User: What surface does this minibinder cover on its target, an HTH araC/xylS-type domain-containing protein from Alphaproteobacteria?

Target: MVAYNFQAQFAPDVESGRKRQTIRRDGKRRHARPGEAVQLYTGMRTKGCRQLGTGICTTSTYCAIREDGITLGNHPKVNIAEFARADGFRDFDHMKQWFRETHGLPFTGRLIAWEPQSS

Starting binder: QTVQELLEDFLNDVLADPEDDPGSDPEIIEAHRRAAKLVAEGMTEEAWRLLEEYQPSLIVRNYRRQEREAQ

The two are predicted to dock like this:
Amino acid sequence: MVAYNFQAQFAPDVESGRKRQTIRRDGKRRHARPGEAVQLYTGMRTKGCRQLGTGICTTSTYCAIREDGITLGNHPKVNIAEFARADGFRDFDHMKQWFRETHGLPFTGRLIAWEPQSS
Amino acid sequence: QTVQELLEDFLNDVLADPEDDPGSDPEIIEAHRRAAKLVAEGMTEEAWRLLEEYQPSLIVRNYRRQEREAQ
């Protein structure tokens, strides 16, 4: 079982089930594998911590975000606009700017996606 | 997976990169760091008591219930 925290700006989309994925840095902690339960929170390190929902991991794969595009696993043919919207952004320019400011580009990490469970 | 491993996973998830929640409360972060040290020393019940004091009860209650069910 793996828990993921979301910034307040993404929490409504996660809670509604419109956002069913997150892109996280590889490294220090274990990420969910397909079939593993996920728990979704906002404000996890605050007294205002709230559970947004639960899910079952469906995808856990390499993700790179570059100025010129996105790579998932070994598949360079990503519908970039749809992917950005699925991750809670208006479009790829919005996503790219957010990742640039937050982590720097190029970004490499892991895409974790889940099937929401009924609340 | 052992109860200690479940608690270690939970604490690692809470203490993951602060960029995920820039509004983090330093007191709550410190409580989780102290709890992680207790778990690493095998003092899981003391870690739970500490977490119940500082963490919203839903997360702690969920993992504590799983701990009991793993027995």

Advisor: It covers arginine-rich loops and the strands beside them. The binder's acidic helix 1 faces target R25, R29 and R30, the following loop and helix 2 gather around target R45, and helix 4 lies across target M1, Y41, C49 and Q51. Every structure and outcome here is computed from a model's assessment of the interface, not measured. Each variant mutates the best binder so far, called the reference, and is compared with it.

User: What does N12F+D21Q+I28T+Q66W do?

Advisor: It underperforms in silico and has no reliable placement on the target. In the reference, I28 of helix 2 rests against target R45, T46 and K47. A smaller, polar threonine may cover them less well, but the other mutations could equally be responsible.

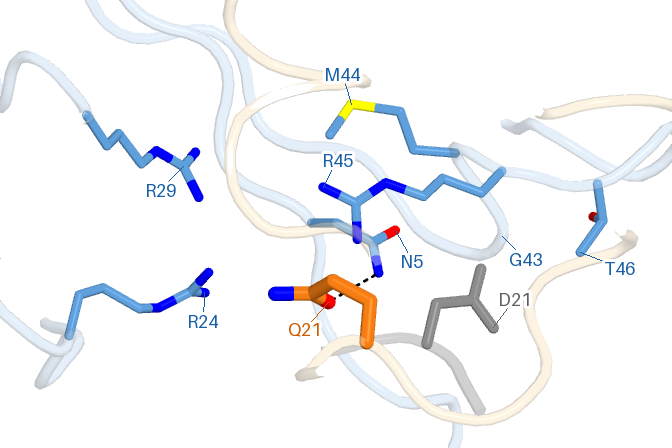
D21Q near target N5, M44 and R45, with the old side chain gray, the new one orange and target residues blue. Only one of the repeated predictions is pictured each time, with dashes for its possible hydrogen bonds; the description keeps to bonds found in a majority of the models.

User: What about D17S?

Advisor: It is a poorer predicted binder. D17 in helix 1 forms a salt bridge with target R25, which neutral serine cannot supply. That may be the cost here, though the variant's structure is too uncertain to confirm it.

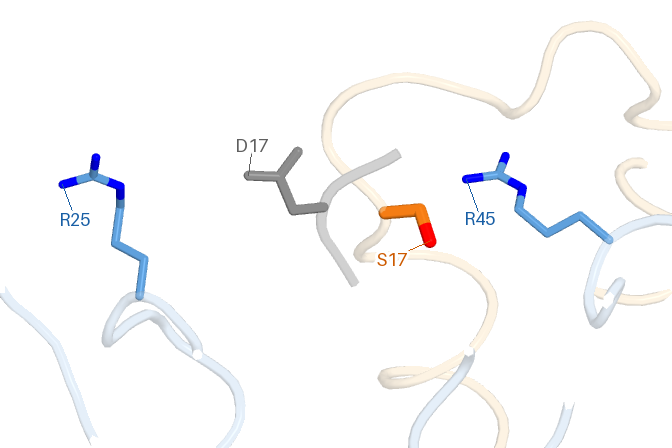
D17S beside target R25 and R45.

User: And I29E+L58E+I59M+Q66A?

Advisor: This outperforms in silico and becomes the reference. In helix 4, E58 keeps leucine's contact with target Q51 and adds a hydrogen bond to its backbone. Flexible M59 reaches target M44 as well as Y41 and C49. Binder E29 still leans on target R45, while A66 largely withdraws from target M1. A closer fit of helix 4 is plausible, but no mutation is isolated.

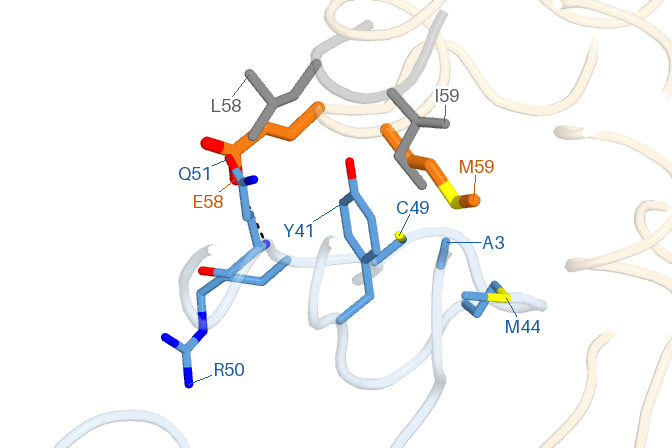
I59M+L58E with target Y41, M44, C49 and Q51.

User: How does D13E+A16G+E58G+M59I fare?

Advisor: It is computed to be unfavorable, with no dependable bound structure. In the reference, D13 links to target A3 and R29, A16 sits against target R29, and E58 and M59 meet the strands. Glycines may loosen helices 1 and 4, although the cause is unresolved.

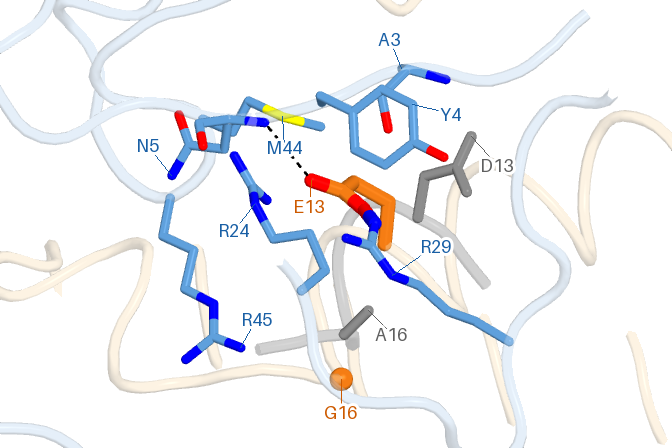
D13E+A16G near target A3, R29 and R45.

User: What happens with D17S+S24E?

Advisor: The modelled interaction gets much weaker, and the binder's position becomes uncertain. In this reference D17 only grazes target arginines, while loop residue S24 lies against target R45. A lost salt bridge at 17 therefore cannot explain it, but glutamate may fit poorly at 24.

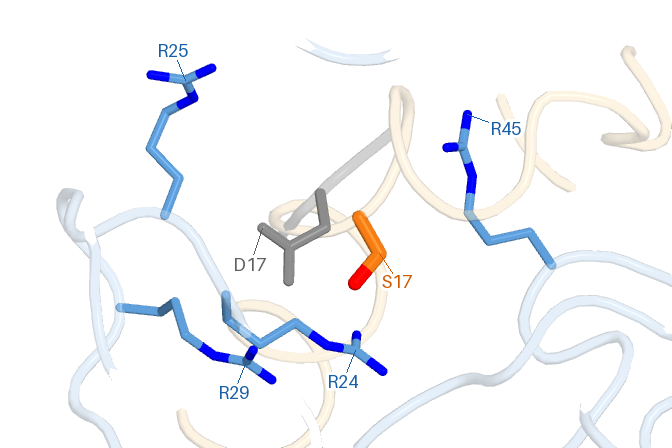
D17S among target R24, R25, R29 and R45.

User: And V14R+D25S?

Advisor: It is predicted to destabilize the complex greatly, leaving no convincing arrangement. Binder V14 touches target M44, and the backbones of V14 and D25 hydrogen-bond to target R45. Adding a bulky positive residue and removing a negative one probably suits this basic loop badly.

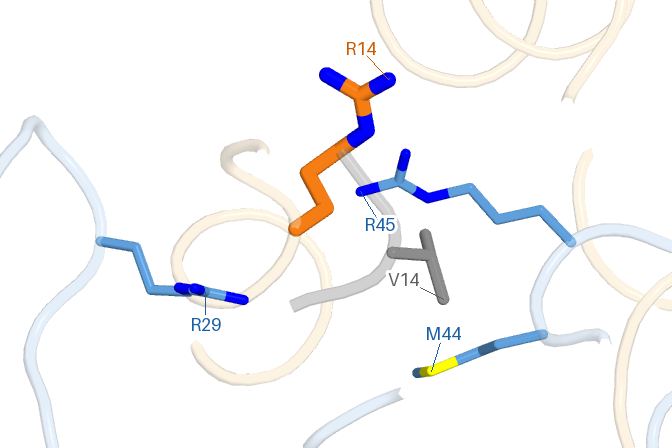
V14R beside target R29, M44 and R45.

User: What does E58Y do?

Advisor: It underperforms in silico. Tyrosine still touches and hydrogen-bonds to target Q51, but glutamate's bond to that residue's backbone is gone. This suggests that engaging the strand's backbone is worth more here than aromatic bulk.

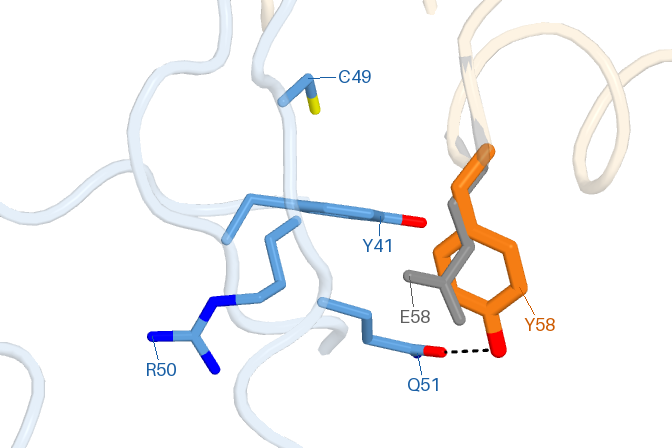
E58Y with target Y41, R50 and Q51.

User: What comes of D13L+A16T+S57E+Y63Q?

Advisor: It is a far poorer predicted binder, and its placement is unreliable. Leucine cannot make D13's salt bridge to target R29 or its hydrogen bond to target A3. Binder A16, S57 and Y63 rest on target R29, C49 and M1 respectively, so several patches change at once and none can be singled out.

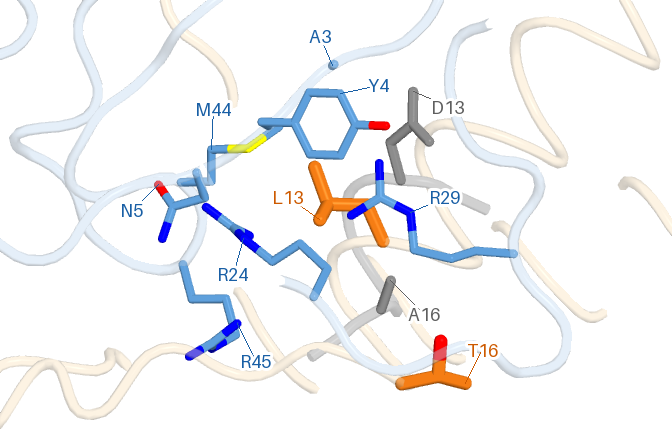
D13L+A16T near target A3, R29 and M44.

User: How about P18R+H32L?

Advisor: The pair is predicted to stabilize the complex and is carried forward. Binder R18 lies along target R45, which proline only brushes, and L32 preserves histidine's contact with that arginine. Binder D17 also gains a hydrogen bond to the backbone of target N5. Better packing or removing proline from helix 1 may outweigh the repulsion between the arginines, but L32 could also contribute.

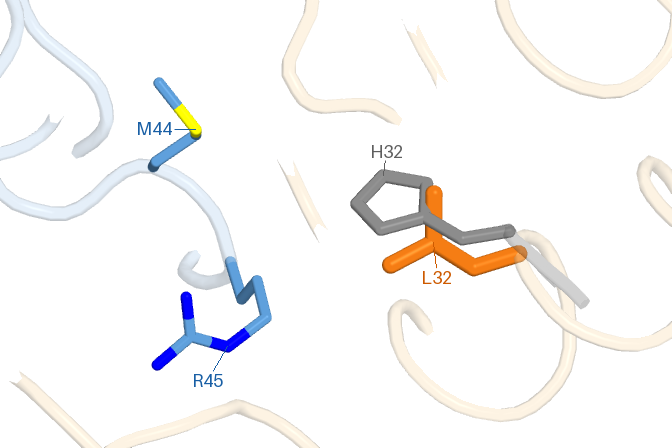
H32L beside target M44 and R45.

User: What about S24E alone?

Advisor: The modelled interaction gets weaker. Serine nestles against target R45, whereas glutamate hardly meets it, and the backbone hydrogen bond from binder G23 to that arginine disappears. Binder D20 also loses its salt bridge with target R24. Small size seems to matter more here than complementary charge.

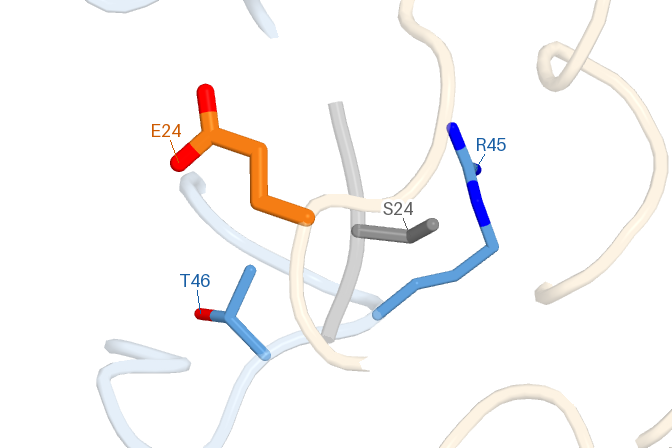
S24E beside target R45 and T46.

User: And Y63H?

Advisor: This is computed to be unfavorable. Tyrosine in helix 4 covers target M1 and A3, while histidine keeps M1 but trades A3 for Y41. Neighboring binder N62 loses its hydrogen bond to target Y41. The larger ring probably fills this patch better.

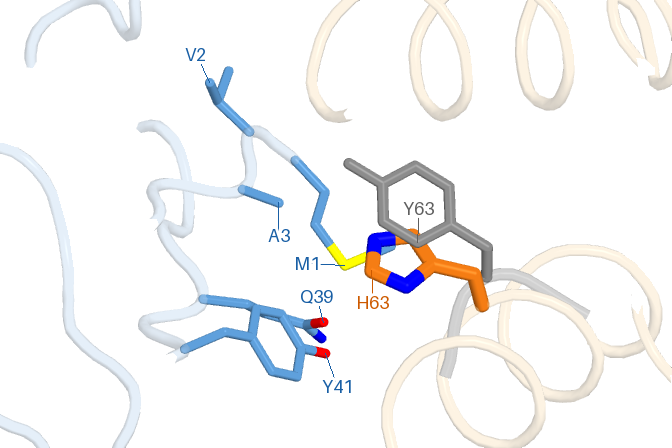
Y63H with target M1, A3 and Y41.

User: How does D13N+E19L+E27R+P56E fare?

Advisor: It underperforms in silico by a wide margin. Binder D13, E19 and E27 form salt bridges with target R29, R25 and K47 respectively, and all are removed, although N13 hydrogen-bonds to R29. Loop residue P56 sits against target M44 and C49, whereas glutamate finds no lasting partner. Lost charge pairing and lost packing may both contribute.

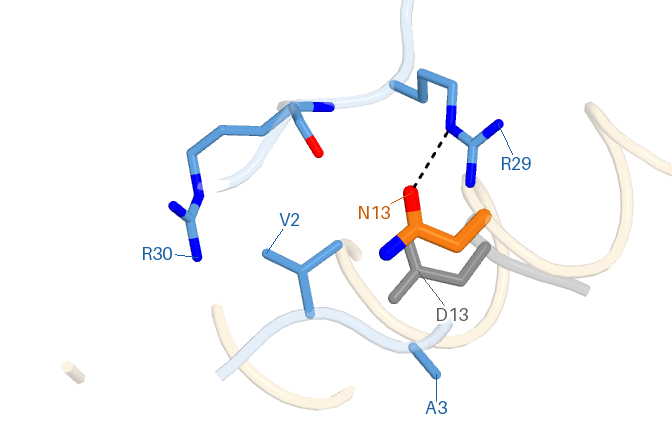
D13N near target A3, R29 and R30.

User: What does I28L do?

Advisor: It gives a poorer predicted binder. Isoleucine spans target R45, T46 and K47, but leucine misses K47. Binder D17 and D20 also lose their bonds to target N5 and R24. Since the two side chains are the same size, the position of the branch probably matters.

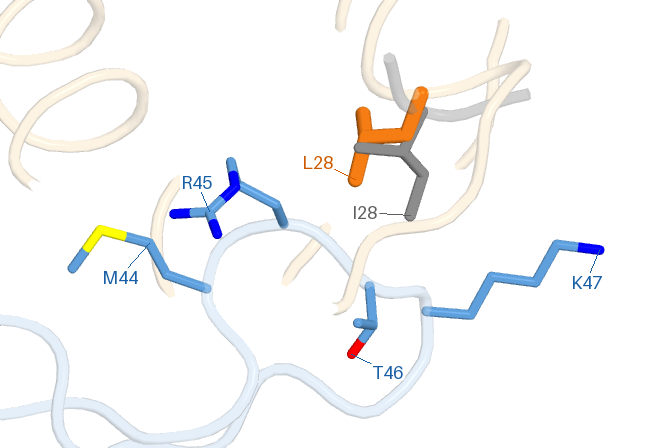
I28L against target R45, T46 and K47.

User: What about D17S on the current reference?

Advisor: The modelled interaction gets much stronger, and this becomes the reference. Aspartate here bonds to the backbone of target N5 and forms salt bridges with target R24 and R29. Serine gives those up but stays against N5, touches target M44 and hydrogen-bonds to target R45 through both backbone and side chain. The same mutation underperforms in the starting binder, so the mutations adopted since may position it to reach R45.

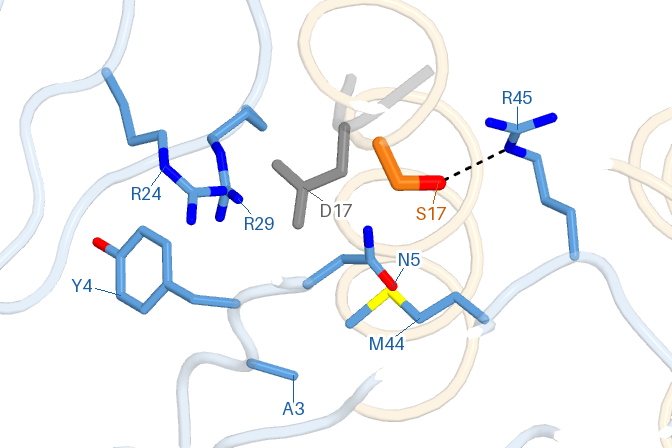
D17S among target N5, R24, R29, M44 and R45.

User: And A16V+P22I+D25N+E27R?

Advisor: This is predicted to destabilize the complex severely, with no trustworthy bound structure. In the reference, loop residue D25 runs along target R45, T46 and K47, E27 lies near K47, and A16 meets target R29. A more positive binder surface may repel this basic stretch, though extra bulk at 16 or losing the loop's proline could also matter.

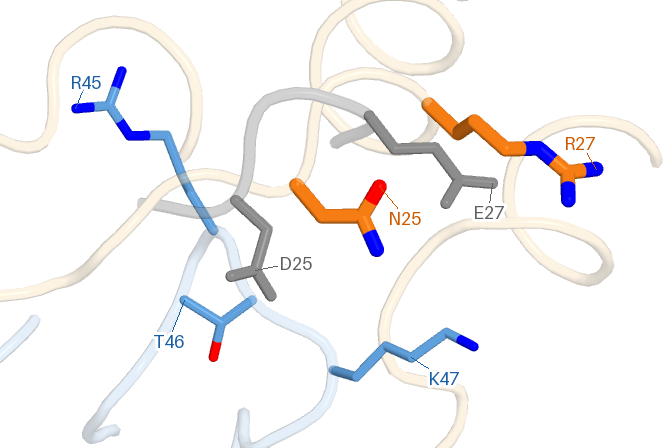
D25N+E27R beside target R45, T46 and K47.

User: What happens with N12Q+S57F?

Advisor: The pair underperforms in silico. Q12 in helix 1 keeps asparagine's contact with target R29, but nearby binder D9 loses its salt bridge to target R30. In the loop before helix 4, phenylalanine fails to keep serine's contact with target C49, perhaps because it is too large. Either mutation could be the cause.

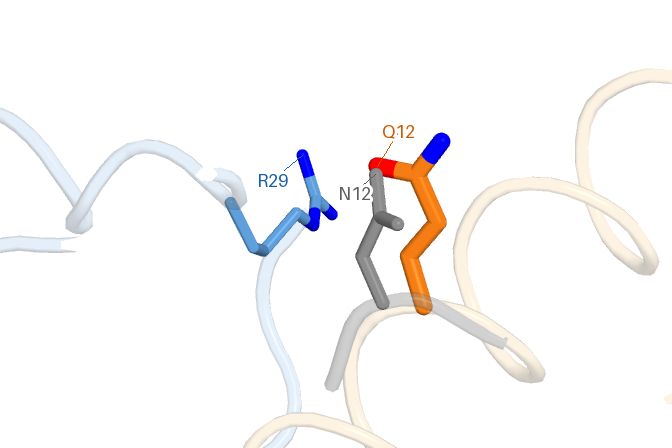
N12Q beside target R29.

User: How about R18E+I28L+Q55E+Y63F?

Advisor: It is computed to be highly unfavorable, and the binder cannot be placed with confidence. Glutamate at 18 might be expected to attract target R45, but it comes with I28L, which underperforms alone. E55 also cannot donate a hydrogen bond to the backbone of target M44 as glutamine can, and F63 drops a hydroxyl near target M1. The separate effects are unknown.

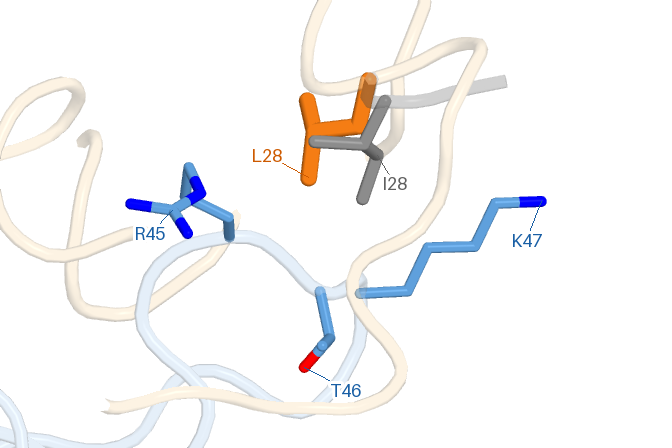
I28L with target R45, T46 and K47.

User: What does D21T do?

Advisor: The modelled interaction gets weaker. Threonine keeps this loop position's contacts with target N5, Q7 and R45 and even adds a hydrogen bond to R45, so the local contacts do not explain the result. The cost may lie in the lost negative charge, or in binder V14 and Q55 letting go of target M44.

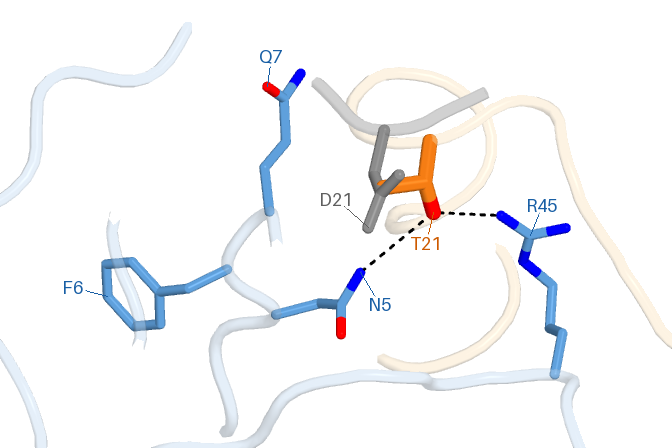
D21T near target N5, Q7 and R45.

User: And D13T?

Advisor: It is a better predicted binder and becomes the reference. Threonine gives up aspartate's salt bridge with target R29 and hydrogen bond to target A3, but fits against both A3 and M44. Binder N12, V14 and D20 gain contacts with target K28, R45 and W98 respectively. A short, branched side chain may suit this partly nonpolar spot. Glutamate, leucine and asparagine appear here only alongside other mutations, so they cannot be judged individually.

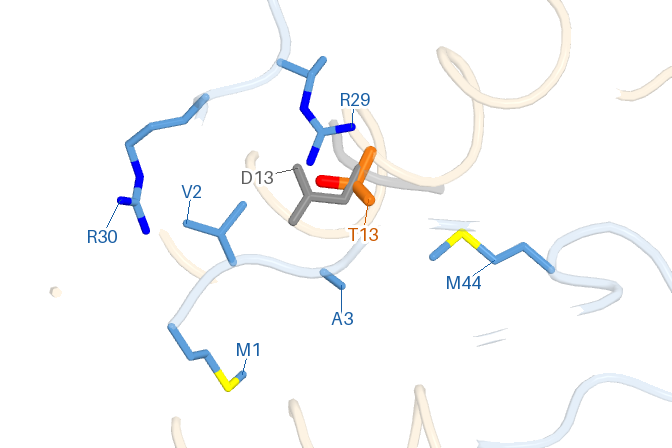
D13T with target A3, R29 and M44.

User: Which design is best overall?

Advisor: It is the one carrying D13T+D17S+P18R+I29E+H32L+L58E+I59M+Q66A. It far outperforms the starting binder in silico, and its interface is confidently predicted.

Final binder: QTVQELLEDFLNTVLASREDDPGSDPEIEEALRRAAKLVAEGMTEEAWRLLEEYQPSEMVRNYRRAEREAQ

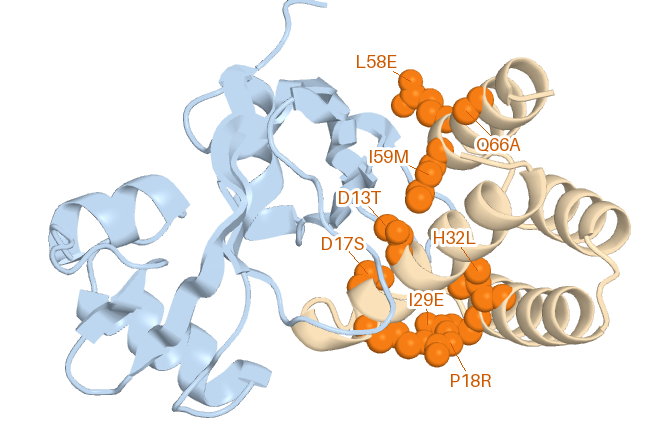
The whole final complex, with the target pale blue, the binder pale orange and side chains that differ from the start as orange spheres.

User: What does this target want from a binder?

Advisor: The predictions favor a close fit around target R45. Binder S17 and the backbones of D21, G23 and D25 hydrogen-bond to it, E29 pairs with its charge, and V14, R18, S24, I28 and L32 enclose it. Position 24 favors a small residue and 28 favors isoleucine over leucine, while the benefit of serine at 17 depends on the rest of the binder.

Around that center, acidic binder D9, D20 and E27 meet target R30, R24 and K47. Compact T13 and flexible M59 cover target M44, E58 engages the backbone of target Q51, and aromatic Y63 covers target M1 and A3.

The predictions disfavor threonine at 21, glutamate at 24, tyrosine at 58 and histidine at 63, and, less certainly, new arginines at 14 or 27 and bulk at 57. Although the surface is basic, they favor shape over added negative charge at 13 and 24, and at 17 once its surroundings allow.